# A minibinder against a bacterial cupin, substitution by substitution

Our target was a bacterial Cupin type-2 domain-containing protein.

Target sequence: MPHVFTAAHAARLPSMSGRISVDIFRHGSLDVRWYAPFGMDNQTPHDRDEVYVVASGEGHFRCEGELTPCRAGDLIFAPAGSEHRFEDFSADFGAWMILCGPKGGEAP

Starting minibinder: GPDEIEDKARIALRREHQILVKQANEGQRERLLELVMEKMRKSLAVLDAADRFSDEEVERRLAALIDEFVAEGRRILAQ

Nobody measured binding here; every structure and outcome came from a computational prediction.

## The second helix and target Phe38

Let's begin with G27E/L33Q, which ranked far worse than the starting design, our first reference. On the binder's second helix, Gly27 had made no lasting contact, while Leu33 had rested against target Phe38. The mutant could not be placed reliably, leaving no new contacts to inspect.

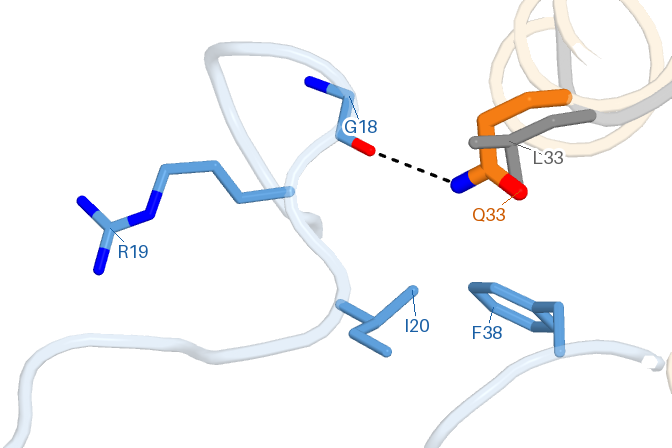
L33Q, with the old side chain in gray, the new in orange, and target Gly18, Arg19, Ile20 and Phe38 in blue. Only one of the repeated predictions is pictured each time, with dashes for its possible hydrogen bonds; only those that persist from model to model count as bonds in the text.

L33Q alone was also far inferior by the score, again with an uncertain binding position. So this substitution sufficed to disrupt the starting design, perhaps because a polar amide replaced a hydrophobic contact that this version depended on.

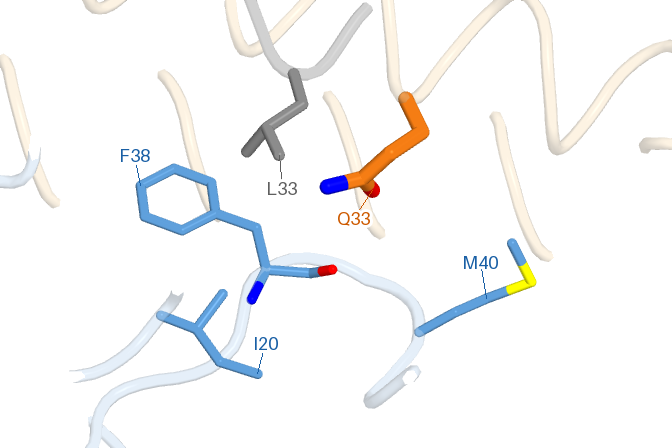
L33Q with target Ile20, Phe38 and Met40.

M40L/E59R was predicted to bind worse. Binder Met40 had touched target Ser15 and Phe38, while Glu59, on the third helix, had no regular partner. With no dependable complex, we could not apportion the blame.

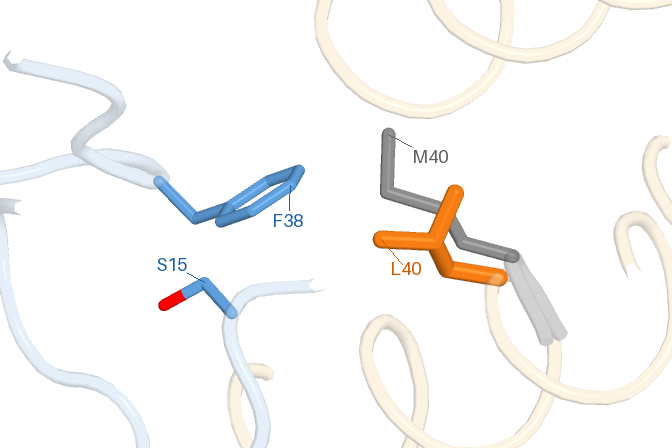
M40L beside target Ser15 and Phe38.

## Along the first helix

I11L/Q18M ranked worse. Binder position 11 stayed against target Asp92, but Gln18's hydrogen bond to the backbone of target Phe89 gave way to methionine packing along Phe89, Ser90 and Ala91. Losing that bond may have mattered, although the salt bridge from binder Glu6 to target Arg12 disappeared too.

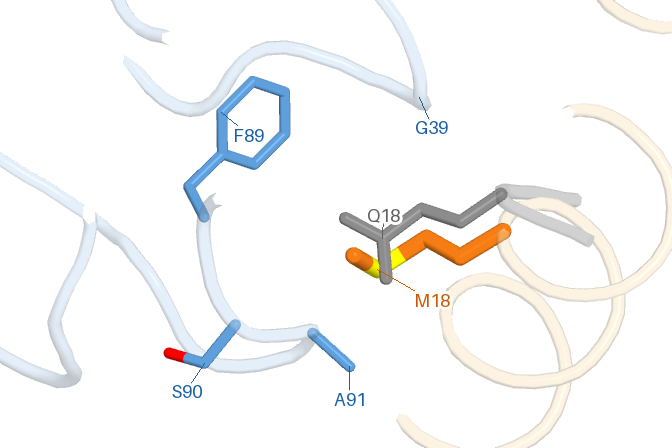
Q18M with target Phe89, Ser90 and Ala91.

E6Y was expected to enhance affinity greatly, and it became the reference. Tyrosine gave up the salt bridge but still lay against target Arg12, and an aromatic ring can suit arginine's flat, charged group. Other changes may have helped: binder Asp3 reached target Arg12, binder Arg10 hydrogen-bonded to the backbone of target Ala11, and binder Leu44 met target Pro14.

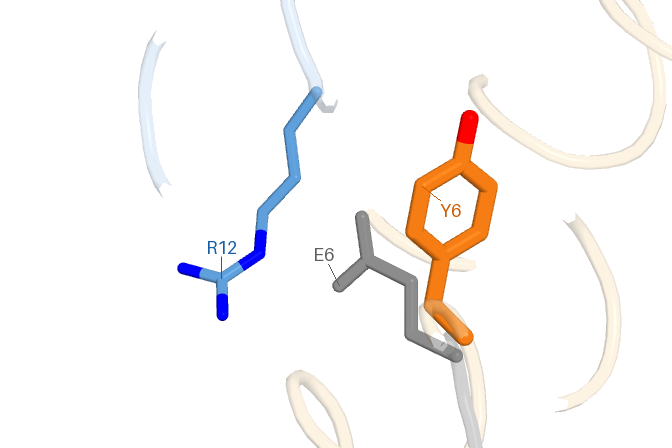
E6Y next to target Arg12.

## Between target Phe38 and the Ser15 loop

With Tyr6 in place, L33Q/E59R ranked about the same and was not kept. Binder Gln33 leaned on target Phe38 as leucine had, and position 59 stayed out of the interface. Notice that glutamine was now tolerated, possibly because Tyr6 had made the complex less reliant on Leu33.

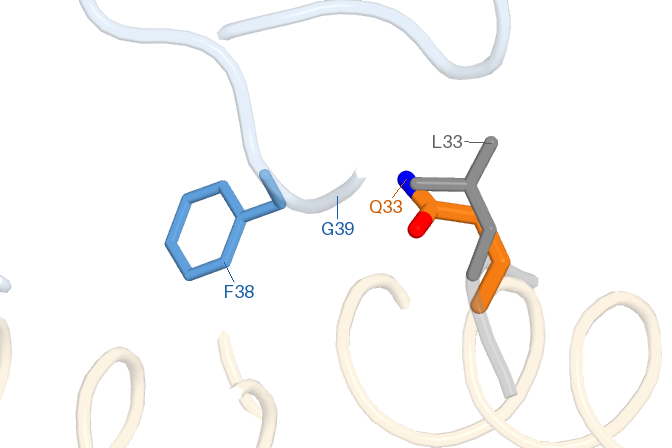
L33Q with target Phe38 and Gly39.

L33Q/M40L was superior by the score, and both substitutions joined E6Y in the reference. This time binder Gln33 hydrogen-bonded to the backbone of target Phe38, while Leu40 took over methionine's packing against that residue. Binder Arg10 and Leu13 also closed in on it. A snugger fit around Phe38 was a plausible reason, but neither substitution was tested alone on this background.

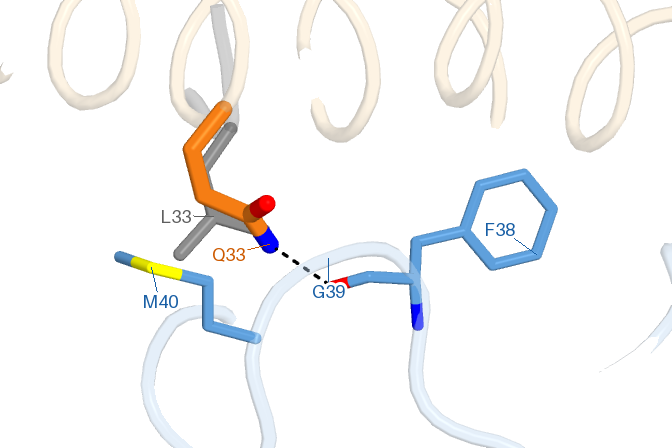
L33Q with target Phe38, Gly39 and Met40.

Against that reference, M37R was expected to reduce affinity. Binder Met37 had sat against target Ser17, whereas arginine only grazed target Met16, Ser17 and Gly18. It probably sacrificed packing without finding a partner for its charge.

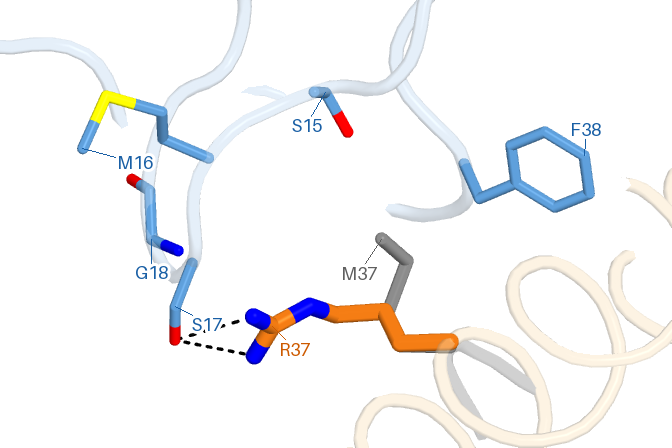
M37R with target Ser15 through Gly18, and Phe38.

L40I ranked worse. Isoleucine still touched target Phe38, but binder Arg10 and Leu13 no longer did. Branching closer to the backbone may have disturbed the surrounding fit, even with size and hydrophobicity conserved.

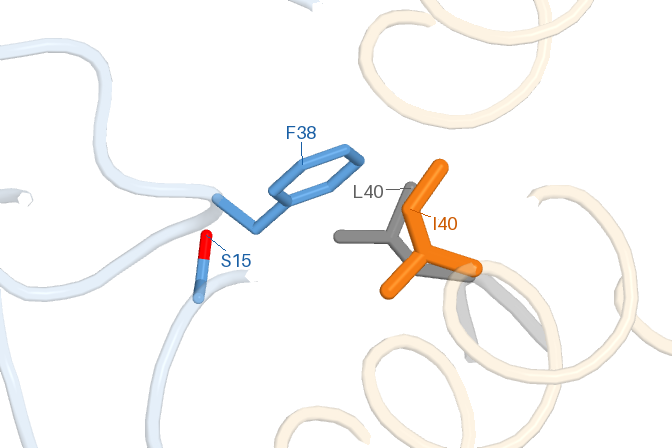
L40I beside target Ser15 and Phe38.

## Charged residues of the first helix

R10V was predicted to bind much worse. Binder Arg10 had spanned target Ala11 and Phe38, and valine kept only Phe38. Presumably it was too short to connect these separate parts of the site.

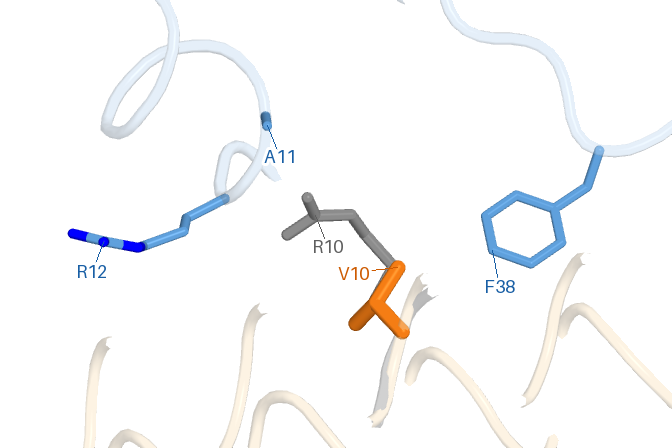
R10V with target Ala11, Arg12 and Phe38.

What about D7E? It was far inferior by the score. In the reference, binder Asp7 formed a salt bridge with target Arg12; glutamate lost it and merely brushed target Ala8. The charge was unchanged, so the extra methylene probably put it in an unsuitable place.

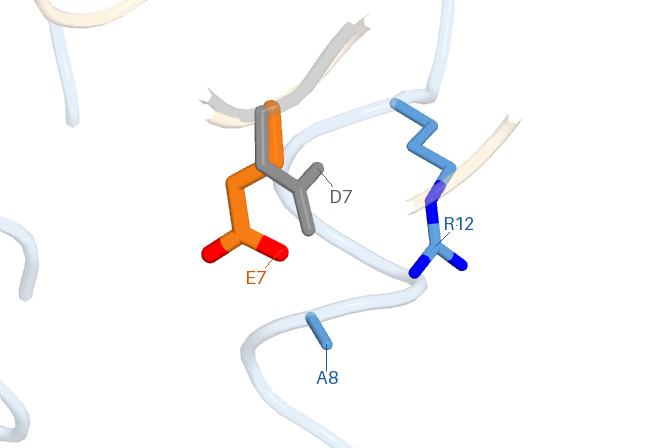
D7E with target Ala8 and Arg12.

R14V was expected to reduce affinity sharply. Binder Arg14 had nestled among target Ala36, Phe38, Phe89 and Ala91, hydrogen-bonding to the backbone of Pro37, Ala91 and Phe93. Valine retained contact with Phe38 and Ala91, but its side chain had no hydrogen-bond donors, which likely cost the binder an anchor between these loops.

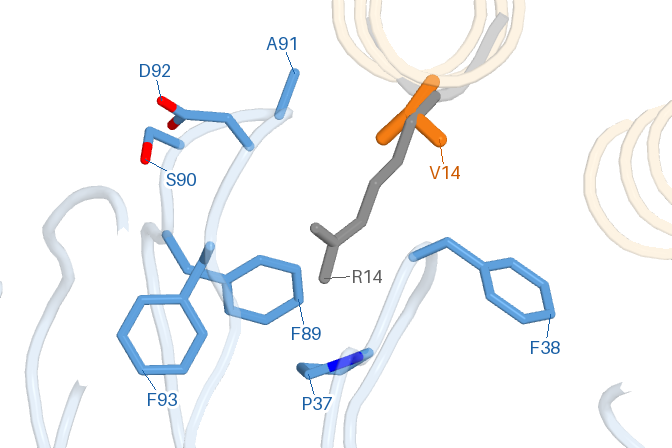
R14V with target Pro37, Phe38 and Phe89 through Phe93.

D7I ranked far worse. Isoleucine could not replace binder Asp7's salt bridge and only skimmed target Ala8 and Ala11, although binder Leu44 and Leu47 now reached target Arg12. As with glutamate, binder Arg10 left target Ala11. Together, these mutants suggested that position 7 needed both aspartate's charge and its length.

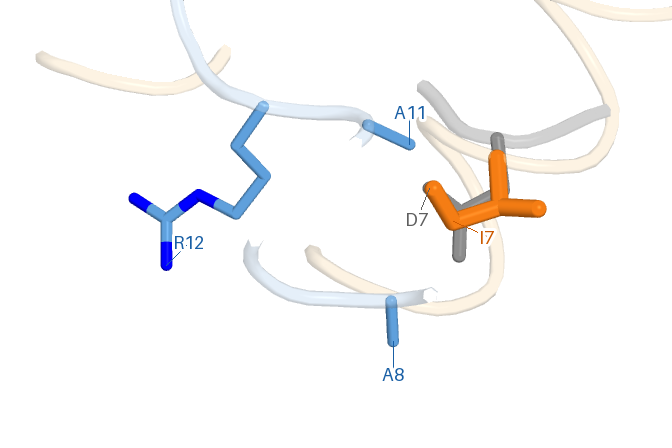
D7I with target Ala8, Ala11 and Arg12.

## Around target Phe38 and Arg12

For H17N/L40F, the prediction was much worse binding. Binder His17 had scarcely reached target Phe38 and Gly39; asparagine gained a hydrogen bond to the Phe38 backbone, while binder Gln33 lost its own. The new ring at binder position 40 still contacted Phe38 and may have crowded it, though we could not separate the substitutions' effects.

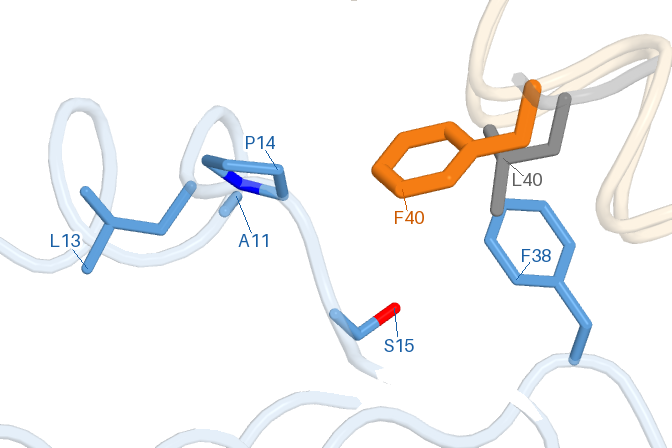
L40F with target Ala11, Leu13, Pro14, Ser15 and Phe38.

D3E/V36S was inferior by the score. Binder Glu3 stayed against target Arg12 without the salt bridge that aspartate had made. Binder Ser36 still met target Phe38, but with less hydrophobic surface than valine, and the hydrogen bond from binder Gln33 vanished. Either substitution could have been responsible.

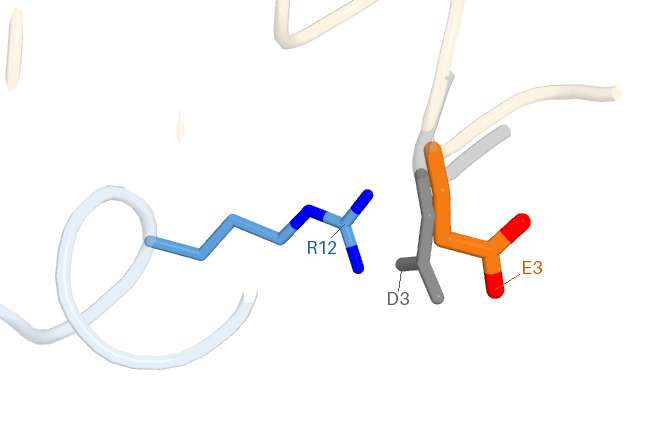
D3E next to target Arg12.

D3W ranked far worse. Binder Asp3 had offered target Arg12 both packing and an opposite charge; with tryptophan, no trustworthy arrangement emerged. Lost charge or added bulk might explain that, but there were no contacts to check.

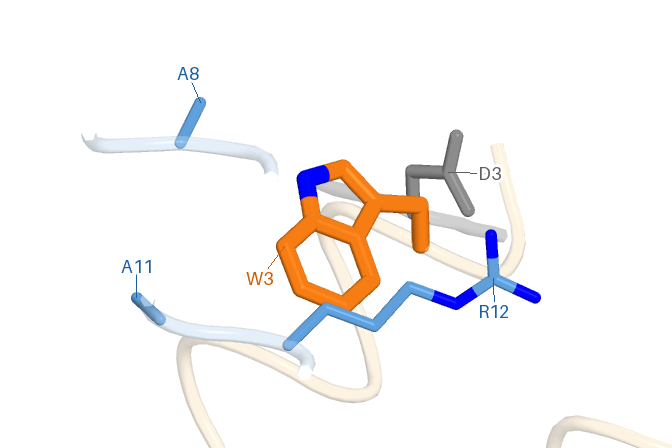
D3W with target Ala8, Ala11 and Arg12.

R14F was expected to reduce affinity substantially. Phenylalanine touched only target Phe38, and all of arginine's hydrogen bonds to the target backbone were gone. Binder Arg10, Leu13 and Gln33 also lost their interactions with Phe38. Taken with valine, this suggested that hydrophobic packing, small or large, could not replace those bonds.

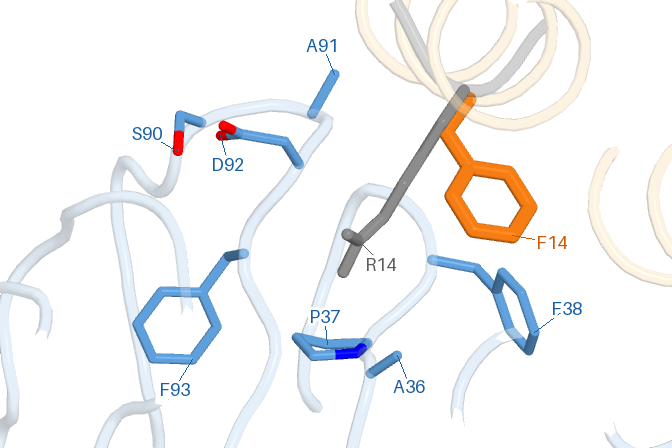
R14F with target Ala36 through Phe38 and Ser90 through Phe93.

## The whole interface

The best design overall was E6Y/L33Q/M40L, which ranked far better than the start and had a confidently predicted interface.

Final sequence: GPDEIYDKARIALRREHQILVKQANEGQRERLQELVMEKLRKSLAVLDAADRFSDEEVERRLAALIDEFVAEGRRILAQ

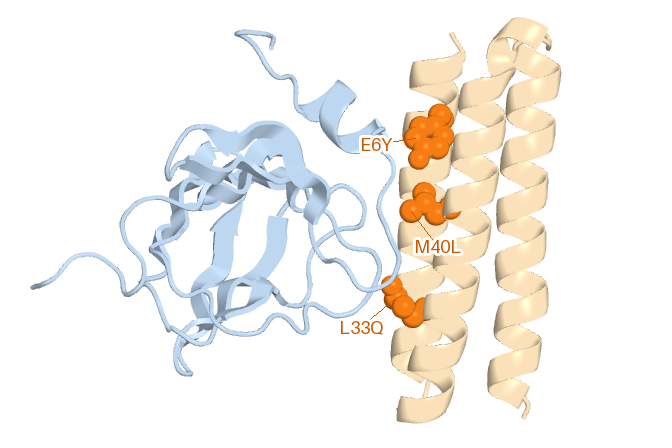
The final complex, with the target pale blue, the binder pale orange and the side chains changed from the start as orange spheres.

So what did this target want? Around target Arg12, the predictions favored tyrosine at binder position 6 and short acidic side chains at 3 and 7. Toward the target's loops, they favored hydrogen-bond donors for the backbone: above all binder Arg14, and less certainly Gln18.

Around target Phe38, they favored a close-fitting surround of binder Leu13, Val36 and Leu40, with the long Arg10 reaching across to target Ala11. Binder Gln33 and Leu40 were favored as a pair once Tyr6 was present, so I would not assume they transfer to other backgrounds.

The predictions argued against lengthening or neutralizing the aspartates, replacing Arg10 or Arg14 with hydrophobic residues, putting arginine in place of Met37, and reshaping Leu40. Even substitutions that preserved charge or size ranked worse here, so check where a side chain can reach as well as what chemistry it carries.